User: Which surface of the target, GTP pyrophosphokinase, does this 79-residue minibinder cover?

Target: MRDLKKIVFAKFKGKVDRGGSPYIGHLHRVANYAEKIVKGSYLTGFLHDVLEDTDLTADDLYLYGVSNSVINRVSVLTRADGVGYKSYIKKIKKYAKTNNDRIILAVKIADLNDNLNVSRLKVLQSDDFSRLKKYMEARQSLLDTLNFLNSIDEKKMKRD

Starting binder: SKPVVDLSDPEGRRQLSDLLEEIRKQFAKSSDPEERQDLRTALAIAKRAAEESLAAVPPGSAPAEAIRRLIAQAESLQQ

Computed backbone of the complex, before any changes:
Amino acid sequence: MRDLKKIVFAKFKGKVDRGGSPYIGHLHRVANYAEKIVKGSYLTGFLHDVLEDTDLTADDLYLYGVSNSVINRVSVLTRADGVGYKSYIKKIKKYAKTNNDRIILAVKIADLNDNLNVSRLKVLQSDDFSRLKKYMEARQSLLDTLNFLNSIDEKKMKRD
Amino acid sequence: SKPVVDLSDPEGRRQLSDLLEEIRKQFAKSSDPEERQDLRTALAIAKRAAEESLAAVPPGSAPAEAIRRLIAQAESLQQ
Repeated sequence: MRDLKKIVFAKFKGKVDRGGSPYIGHLHRVANYAEKIVKGSYLTGFLHDVLEDTDLTADDLYLYGVSNSVINRVSVLTRADGVGYKSYIKKIKKYAKTNNDRIILAVKIADLNDNLNVSRLKVLQSDDFSRLKKYMEARQSLLDTLNFLNSIDEKKMKRD
Repeated sequence: SKPVVDLSDPEGRRQLSDLLEEIRKQFAKSSDPEERQDLRTALAIAKRAAEESLAAVPPGSAPAEAIRRLIAQAESLQQ
């Protein structure tokens, strides 16, 4: 784990977000936001872009001591080529429901929250309106799924 | 000739109207201060883009009137 953090920092060194700030800041913000939504989300949030944006593989993550549950979430959070955005969000929701996994939802919600910080946009085109609407709809859909899973857990606790 | 946001085009106006309606719906659902601040930021940027597009169309034209209604809708949501 100590070596993993150093390697991730090295892989993102010099990368910048849309506002010109170090990209590692996006990873820390997503990790922190996700942890506030669902305890235990930090590492999945920190690693969520690693398979998409670096040459690190799932096997590399395993060798650095990352659990299979975190690797599986990061793999599902990585949008495959040719997969439409709605299908990608549906895959995340299906994974969450099938596995009772609130962490993957918290991480994607946190990622969308950070991406919806549109103060970094320099120029808007009319297709940016539909893109922002798409992100807002996805975030709400993921929130609705998270609330559904939370309500099921609350009912189980009250029956005890 | 055309602004980056082209609201002389009815499709652009429809997309902005859809975005403003989605912002309204999410304001109605959200009590989280961070989510509400994100919605206010999106609203301000969308309004600014509409104001810039208004300046690029003929005054008094039908597109100008349609854009002004969208700006008024955005201002209502800022209240």

Advisor: It covers a loop running from Leu121 to Ser126 and the helices on either side. There the target's hydrophobic Val118, Leu124, Phe129, Leu132 and Met136, bordered by charged Lys133, Glu137 and Arg139, meet the binder's opening loop and first two helices. Residues numbered above 100 are always the target's. All structures and binding changes here are computed rather than measured.

User: Call the best design so far the parent sequence. How does Val4Asn alter recognition of the target?

Advisor: Val4, in the binder's opening loop, rests against the target's Val123. Predicted recognition is essentially unchanged, so the parent sequence stays. Asn4 keeps that contact, suggesting that it does not require a hydrophobic side chain.

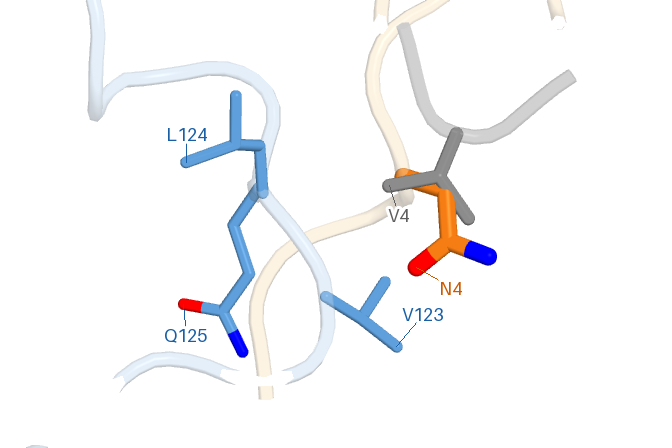
Val4Asn, with the old side chain gray, the new one orange, and target residues Val123, Leu124 and Gln125 blue. Dashes in these pictures mark polar contacts in a single prediction; the text counts only contacts that most of the models share.

User: Is Val5Phe+Gln15Arg+Leu19Ile tolerated without loss of affinity?

Advisor: Loop residue Val5 makes a backbone hydrogen bond with Leu124 and touches Gln125 and Phe129. On helix 1, Gln15 meets Ser130, while Leu19 lies against Phe129, Leu132 and Lys133. No, predicted affinity falls sharply. The mutant cannot be placed reliably on the target, so contacts cannot reveal which edit is responsible.

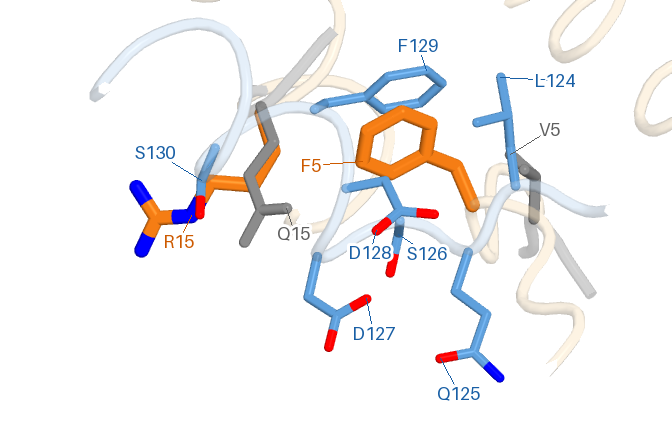
Val5Phe+Gln15Arg, overlaid on the parent's pose, beside target residues Leu124 through Ser130.

User: Can the Asp38Leu mutant out-bind the parent sequence?

Advisor: Asp38, on helix 2, forms a salt bridge with the target's Arg139. Yes, by a wide predicted margin, and this becomes the parent sequence. Leu38 settles against Asn113 and Asn117, while binder Glu35 takes over the salt bridge and Thr41 reaches Ser119. Leucine probably adds packing without leaving the arginine unpaired.

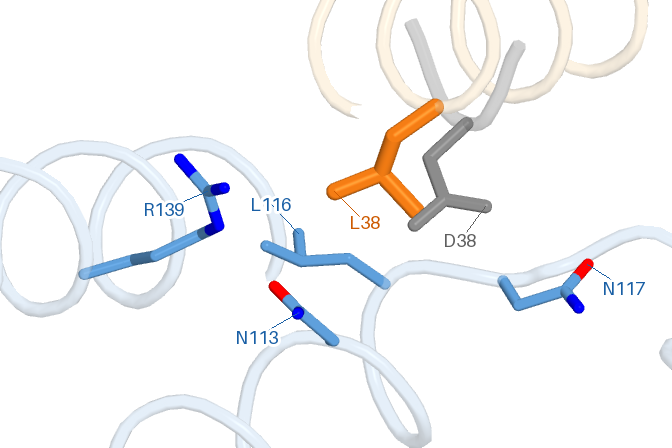
Asp38Leu among target residues Asn113, Leu116, Asn117 and Arg139.

User: Is Val5His+Ala49Leu expected to be affinity-enhancing or affinity-reducing?

Advisor: Val5 holds its backbone bond to Leu124 and contacts Gln125 and Phe129; Ala49, on helix 2, touches Leu124. The pair is expected to be strongly reducing. His5 retains only packing with Leu124, and Leu49 extends to Phe129. A loosened loop or crowding by leucine could each be the cause.

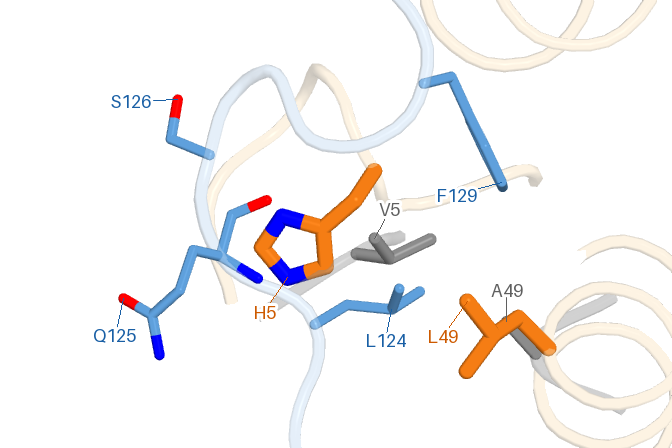
Val5His+Ala49Leu near target residues Leu124, Gln125, Ser126 and Phe129.

User: Tell me plainly whether Gly12Ile+Glu35Phe helps or harms binding.

Advisor: Gly12, on helix 1, only grazes Phe129, and Glu35, on helix 2, pairs with Arg139. It helps in the prediction, and both edits join the parent sequence. Ile12 now leans on Phe129, while Phe35 lies against Arg139 without the salt bridge. Aromatic rings can interact favorably with arginine, which may contribute, but neither edit is tested alone.

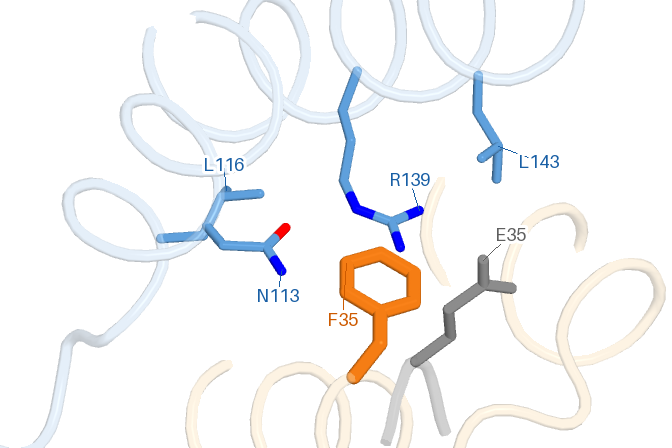
Glu35Phe with target residues Asn113, Leu116, Arg139 and Leu143.

User: What does Leu19Lys do to affinity for the target?

Advisor: Leu19 now sits among Phe129, Leu132, Lys133 and Met136. The edit greatly reduces predicted affinity, and no dependable binding arrangement emerges. The likely problem is burying a positive charge in a hydrophobic patch, next to the target's own lysine.

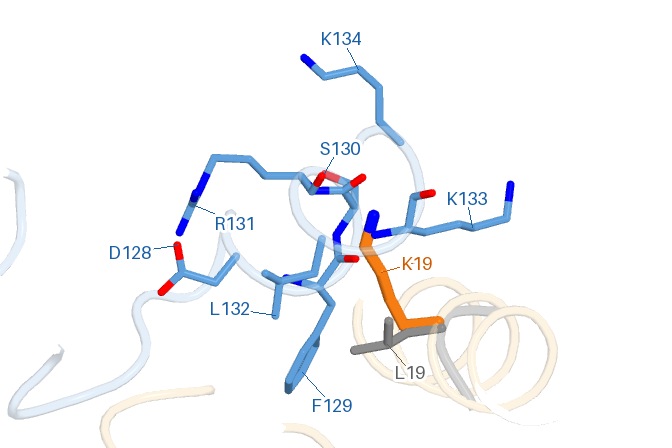
Leu19Lys, overlaid on the parent's pose, with target residues including Phe129, Leu132 and Lys133.

User: How does Ala46Trp change the way the binder recognises the target?

Advisor: Ala46, on helix 2, just brushes Leu124 and Phe129. Modelled recognition becomes much worse. Trp46 contacts both, plus Val118 and Leu132, but helix 1 loses contacts with Ser130 and Glu137. The ring may be too large for the space, shifting the binder even as it touches more of the target.

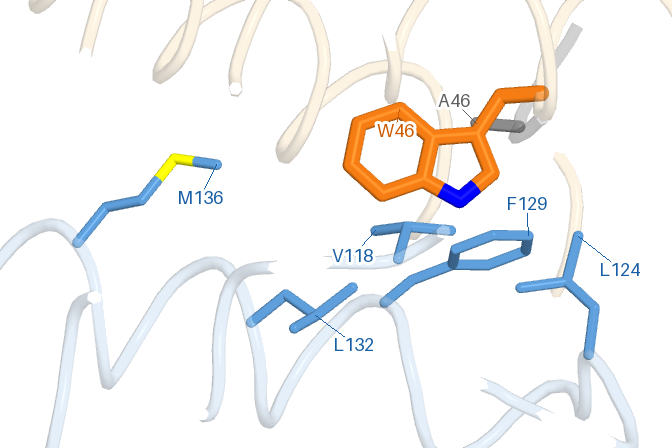
Ala46Trp among target residues Val118, Leu124, Phe129, Leu132 and Met136.

User: Does the binder tolerate Gln26Asn+Ala42Leu+Ile45Trp without losing affinity?

Advisor: Gln26, on helix 1, touches Met136. On helix 2, Ala42 scarcely reaches Val118 and Met136, and Ile45 meets Val118 and Leu124. Yes, predicted affinity is about unchanged, though the edits are not kept. Asn26 still touches Met136, Leu42 engages Val118 and Met136, and Trp45 spreads along the target loop. Contacts lost at binder Val5 and Leu39 may offset these gains.

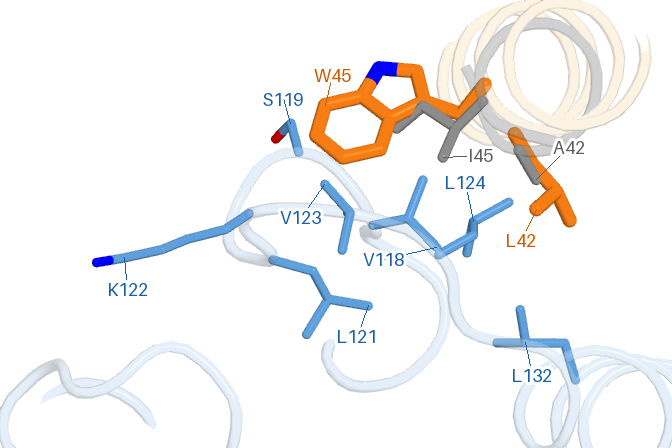
Ala42Leu+Ile45Trp with target residues including Val118, Ser119 and Leu121 through Leu124.

User: Can Phe35Asp+Leu39Ile+Thr41Lys out-bind the parent sequence?

Advisor: These helix 2 residues contact Arg139, Met136 and Ser119, respectively. No, the mutant is predicted to fall short. Asp35 forms a salt bridge with Arg139 and Ile39 keeps Met136, but Lys41 leaves Ser119 and only skims Asn117. The new charge pair may not repay the lost packing, although the edits cannot be separated.

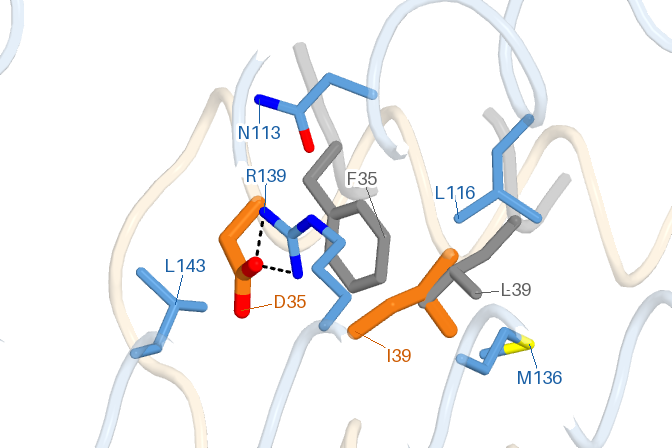
Phe35Asp+Leu39Ile near target residues including Met136, Arg139 and Leu143.

User: Should Leu16Glu+Lys29Ile+Leu38Pro enhance or reduce affinity?

Advisor: On helix 1, Leu16 touches Phe129 and Lys29 touches Gln140; Leu38 meets Asn113 and Asn117. A large reduction is expected. Glu16 and Ile29 keep the same partners, while Pro38 shifts to Leu116. Proline may distort helix 2, and glutamate puts a charge against a hydrophobic ring, so either could be costly.

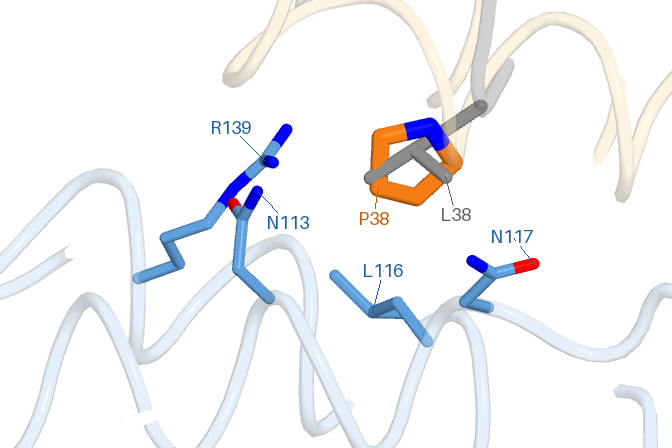
Leu38Pro among target residues Asn113, Leu116, Asn117 and Arg139.

User: Plainly, does Gln15Phe+Glu22Asp help or harm?

Advisor: Gln15 touches Ser130. Glu22, further along helix 1, lies against Lys133, Met136 and the like-charged Glu137. The pair harms predicted binding considerably. Phe15 moves to Phe129, and Asp22 forms a salt bridge with Lys133 but loses Met136 while staying near Glu137. The shorter acid may sacrifice packing without escaping repulsion, though the phenylalanine could also be responsible.

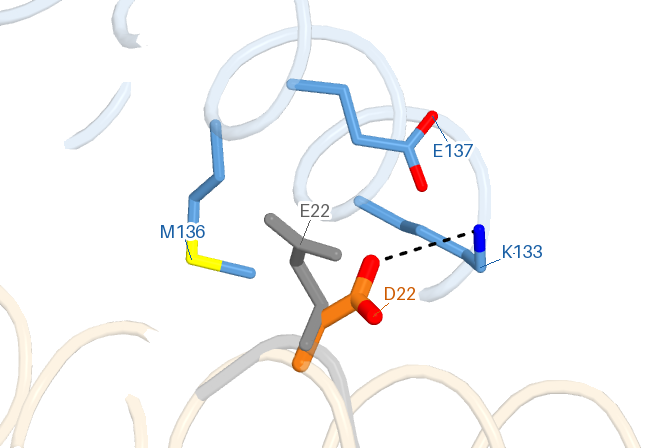
Glu22Asp beside target residues Lys133, Met136 and Glu137.

User: What happens to affinity with Leu16Lys?

Advisor: Leu16 rests on the target's Phe129. Computed affinity drops steeply. Lys16 still reaches the ring, but binder Val4, Val5 and Gln15 lose contacts. A charge here is probably costly to shield from water and may unsettle the neighboring loop.

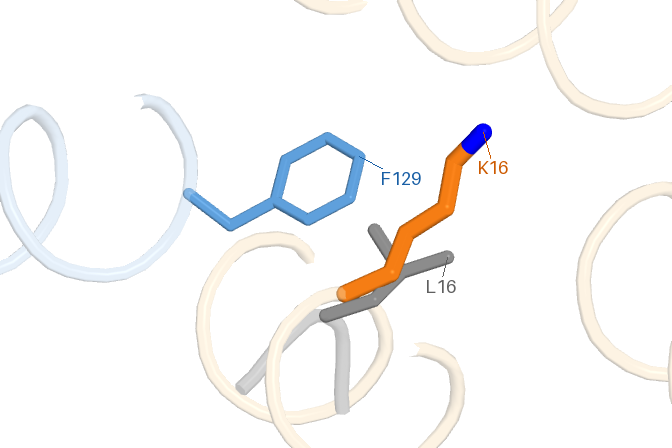
Leu16Lys next to target residue Phe129.

User: And how does Leu16Ala alter recognition?

Advisor: It replaces the same leucine on Phe129. Predicted recognition is about the same, and the parent sequence stays. Ala16 keeps the contact, and binder Leu7 joins it on the ring, perhaps compensating. This position seems more sensitive to gaining charge than to losing bulk.

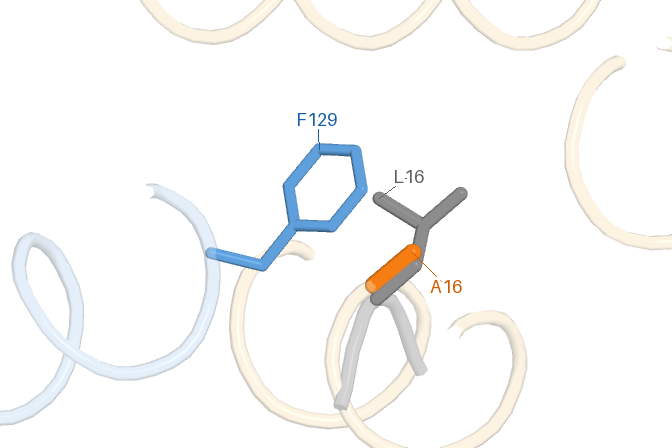
Leu16Ala next to target residue Phe129.

User: Is Asp18Glu+Asp32Val tolerated without loss of affinity?

Advisor: Asp18, on helix 1, touches Lys133, and Asp32, in the following loop, lightly contacts the target's Tyr33 and Arg139. Yes, modelled affinity holds level, and neither edit is carried forward. Glu18 preserves both charge and partner, while Val32 has no lasting target contact, so probably little changes at the interface.

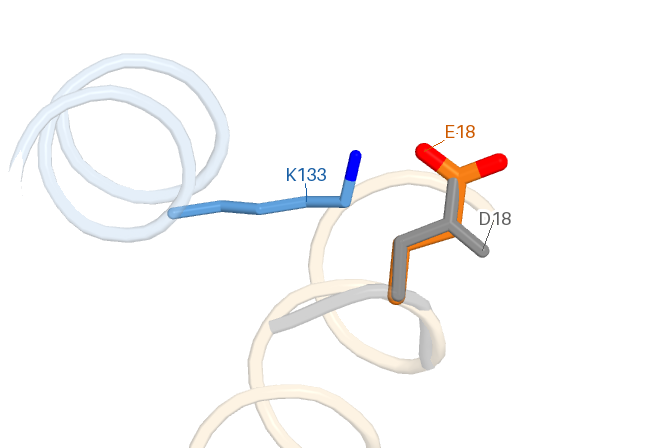
Asp18Glu beside target residue Lys133.

User: Can the Val5Gln mutant out-bind the parent sequence?

Advisor: Val5 lies against Leu124, Gln125 and Phe129. No, the prediction is a tie, so valine stays. Gln5 keeps those partners and hydrogen-bonds to the backbone of Leu124. Its flexible side chain can apparently fit this spot despite being polar.

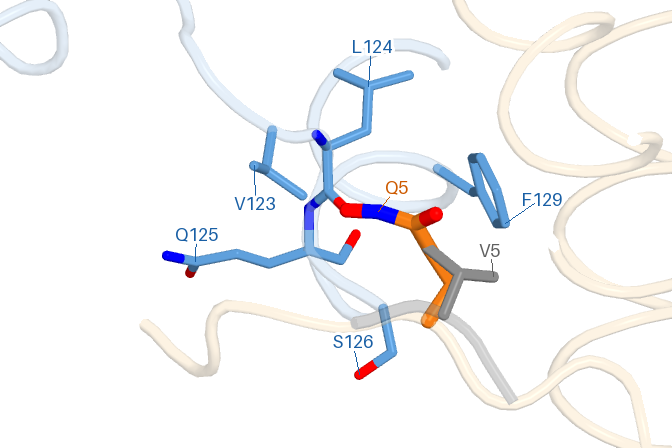
Val5Gln with target residues Val123 through Ser126 and Phe129.

User: Is Ile12Val expected to enhance affinity or reduce it?

Advisor: Ile12 leans on Phe129. The edit is expected to do neither and is not kept. Val12 still reaches the ring, suggesting that isoleucine's extra carbon adds little.

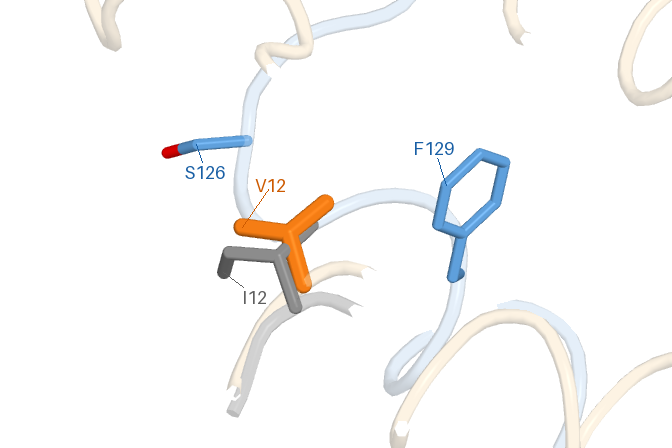
Ile12Val near target residues Ser126 and Phe129.

User: Tell me whether Ile12Ala+Thr41Phe+Ala74Ile helps or harms binding.

Advisor: Ile12 contacts Phe129, Thr41 contacts Ser119, and Ala74, on helix 3, has no consistent target partner. It is predicted to help, and all three edits enter the parent sequence. Phe41 covers Asn117 as well as Ser119, Ala12 hardly reaches Phe129, and Ile74 remains off the interface. Binder Lys2 also gains a salt bridge with Asp127. The ring's broader packing is a plausible contributor, but no edit is isolated.

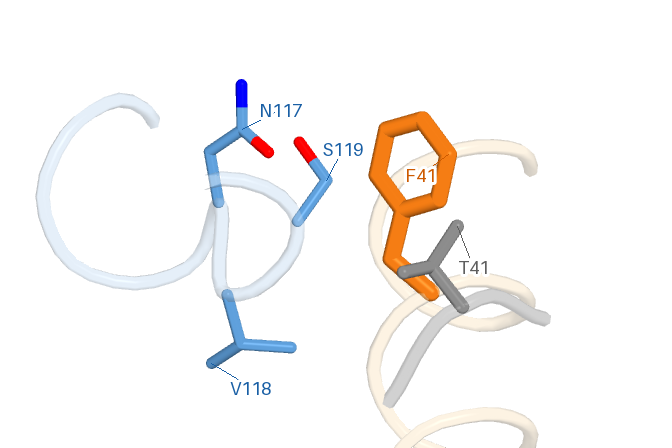
Thr41Phe beside target residues Asn117, Val118 and Ser119.

User: What does Gln15Asp+Phe41Trp do to affinity?

Advisor: Gln15 now touches Phe129, and Phe41 spans Asn117 and Ser119. The pair leaves predicted affinity about where it is, so the parent sequence stands. Both new residues keep the same partners, and the larger ring seems to find nothing extra.

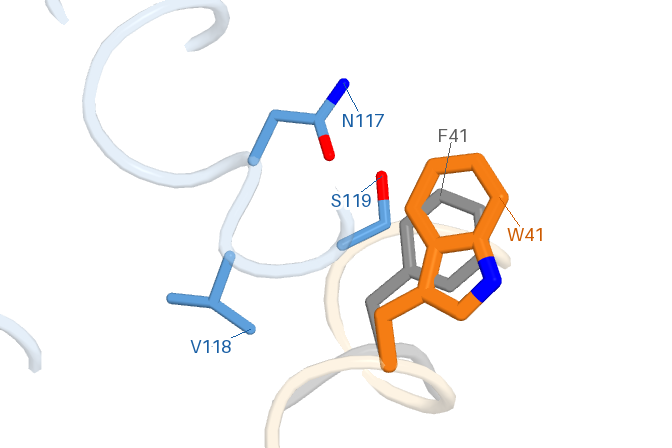
Phe41Trp beside target residues Asn117, Val118 and Ser119.

User: Which design ranks highest overall?

Advisor: The one carrying Gly12Ala+Glu35Phe+Asp38Leu+Thr41Phe+Ala74Ile relative to the start. It is predicted to bind far better, with a confidently modelled interface.

Its sequence: SKPVVDLSDPEARRQLSDLLEEIRKQFAKSSDPEFRQLLRFALAIAKRAAEESLAAVPPGSAPAEAIRRLIAQIESLQQ

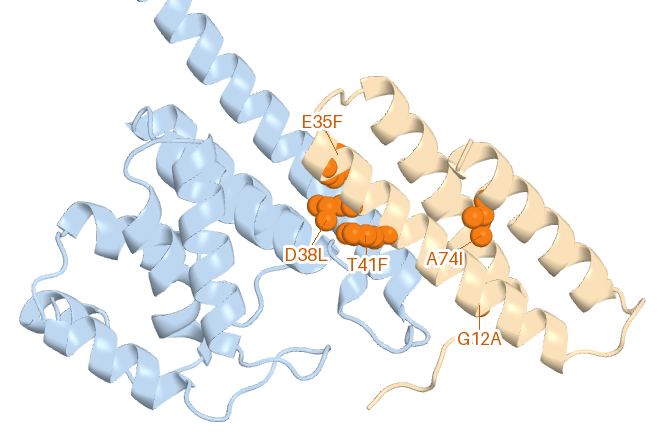
The whole final complex, with the target pale blue, the binder pale orange, and side chains that differ from the start as orange spheres.

User: What does this target want from a binder?

Advisor: The predictions favor a hydrophobic center, with binder Leu19 against the target's Phe129, Leu132 and Met136. Around it, Ile23 and Leu39 meet Met136, Ile45 covers Val118 and Leu124, and position 16 suits a nonpolar residue, either leucine or alanine. In the opening loop, valine or glutamine at position 5 maintains contact with Leu124 and Phe129.

On helix 2, the clearest preference is leucine over aspartate at position 38, facing Asn113 and Asn117. Aromatic rings at position 35, against Arg139, and position 41, against Asn117 and Ser119, also appear favored, though only combined edits support them.

The predictions argue against lysine at binder positions 16 and 19 and tryptophan at 46. With less certainty, because other edits accompany them, they also discourage glutamate at 16, proline at 38, rings at 5 and a shorter acid at 22. An added contact or salt bridge does not by itself improve predicted binding.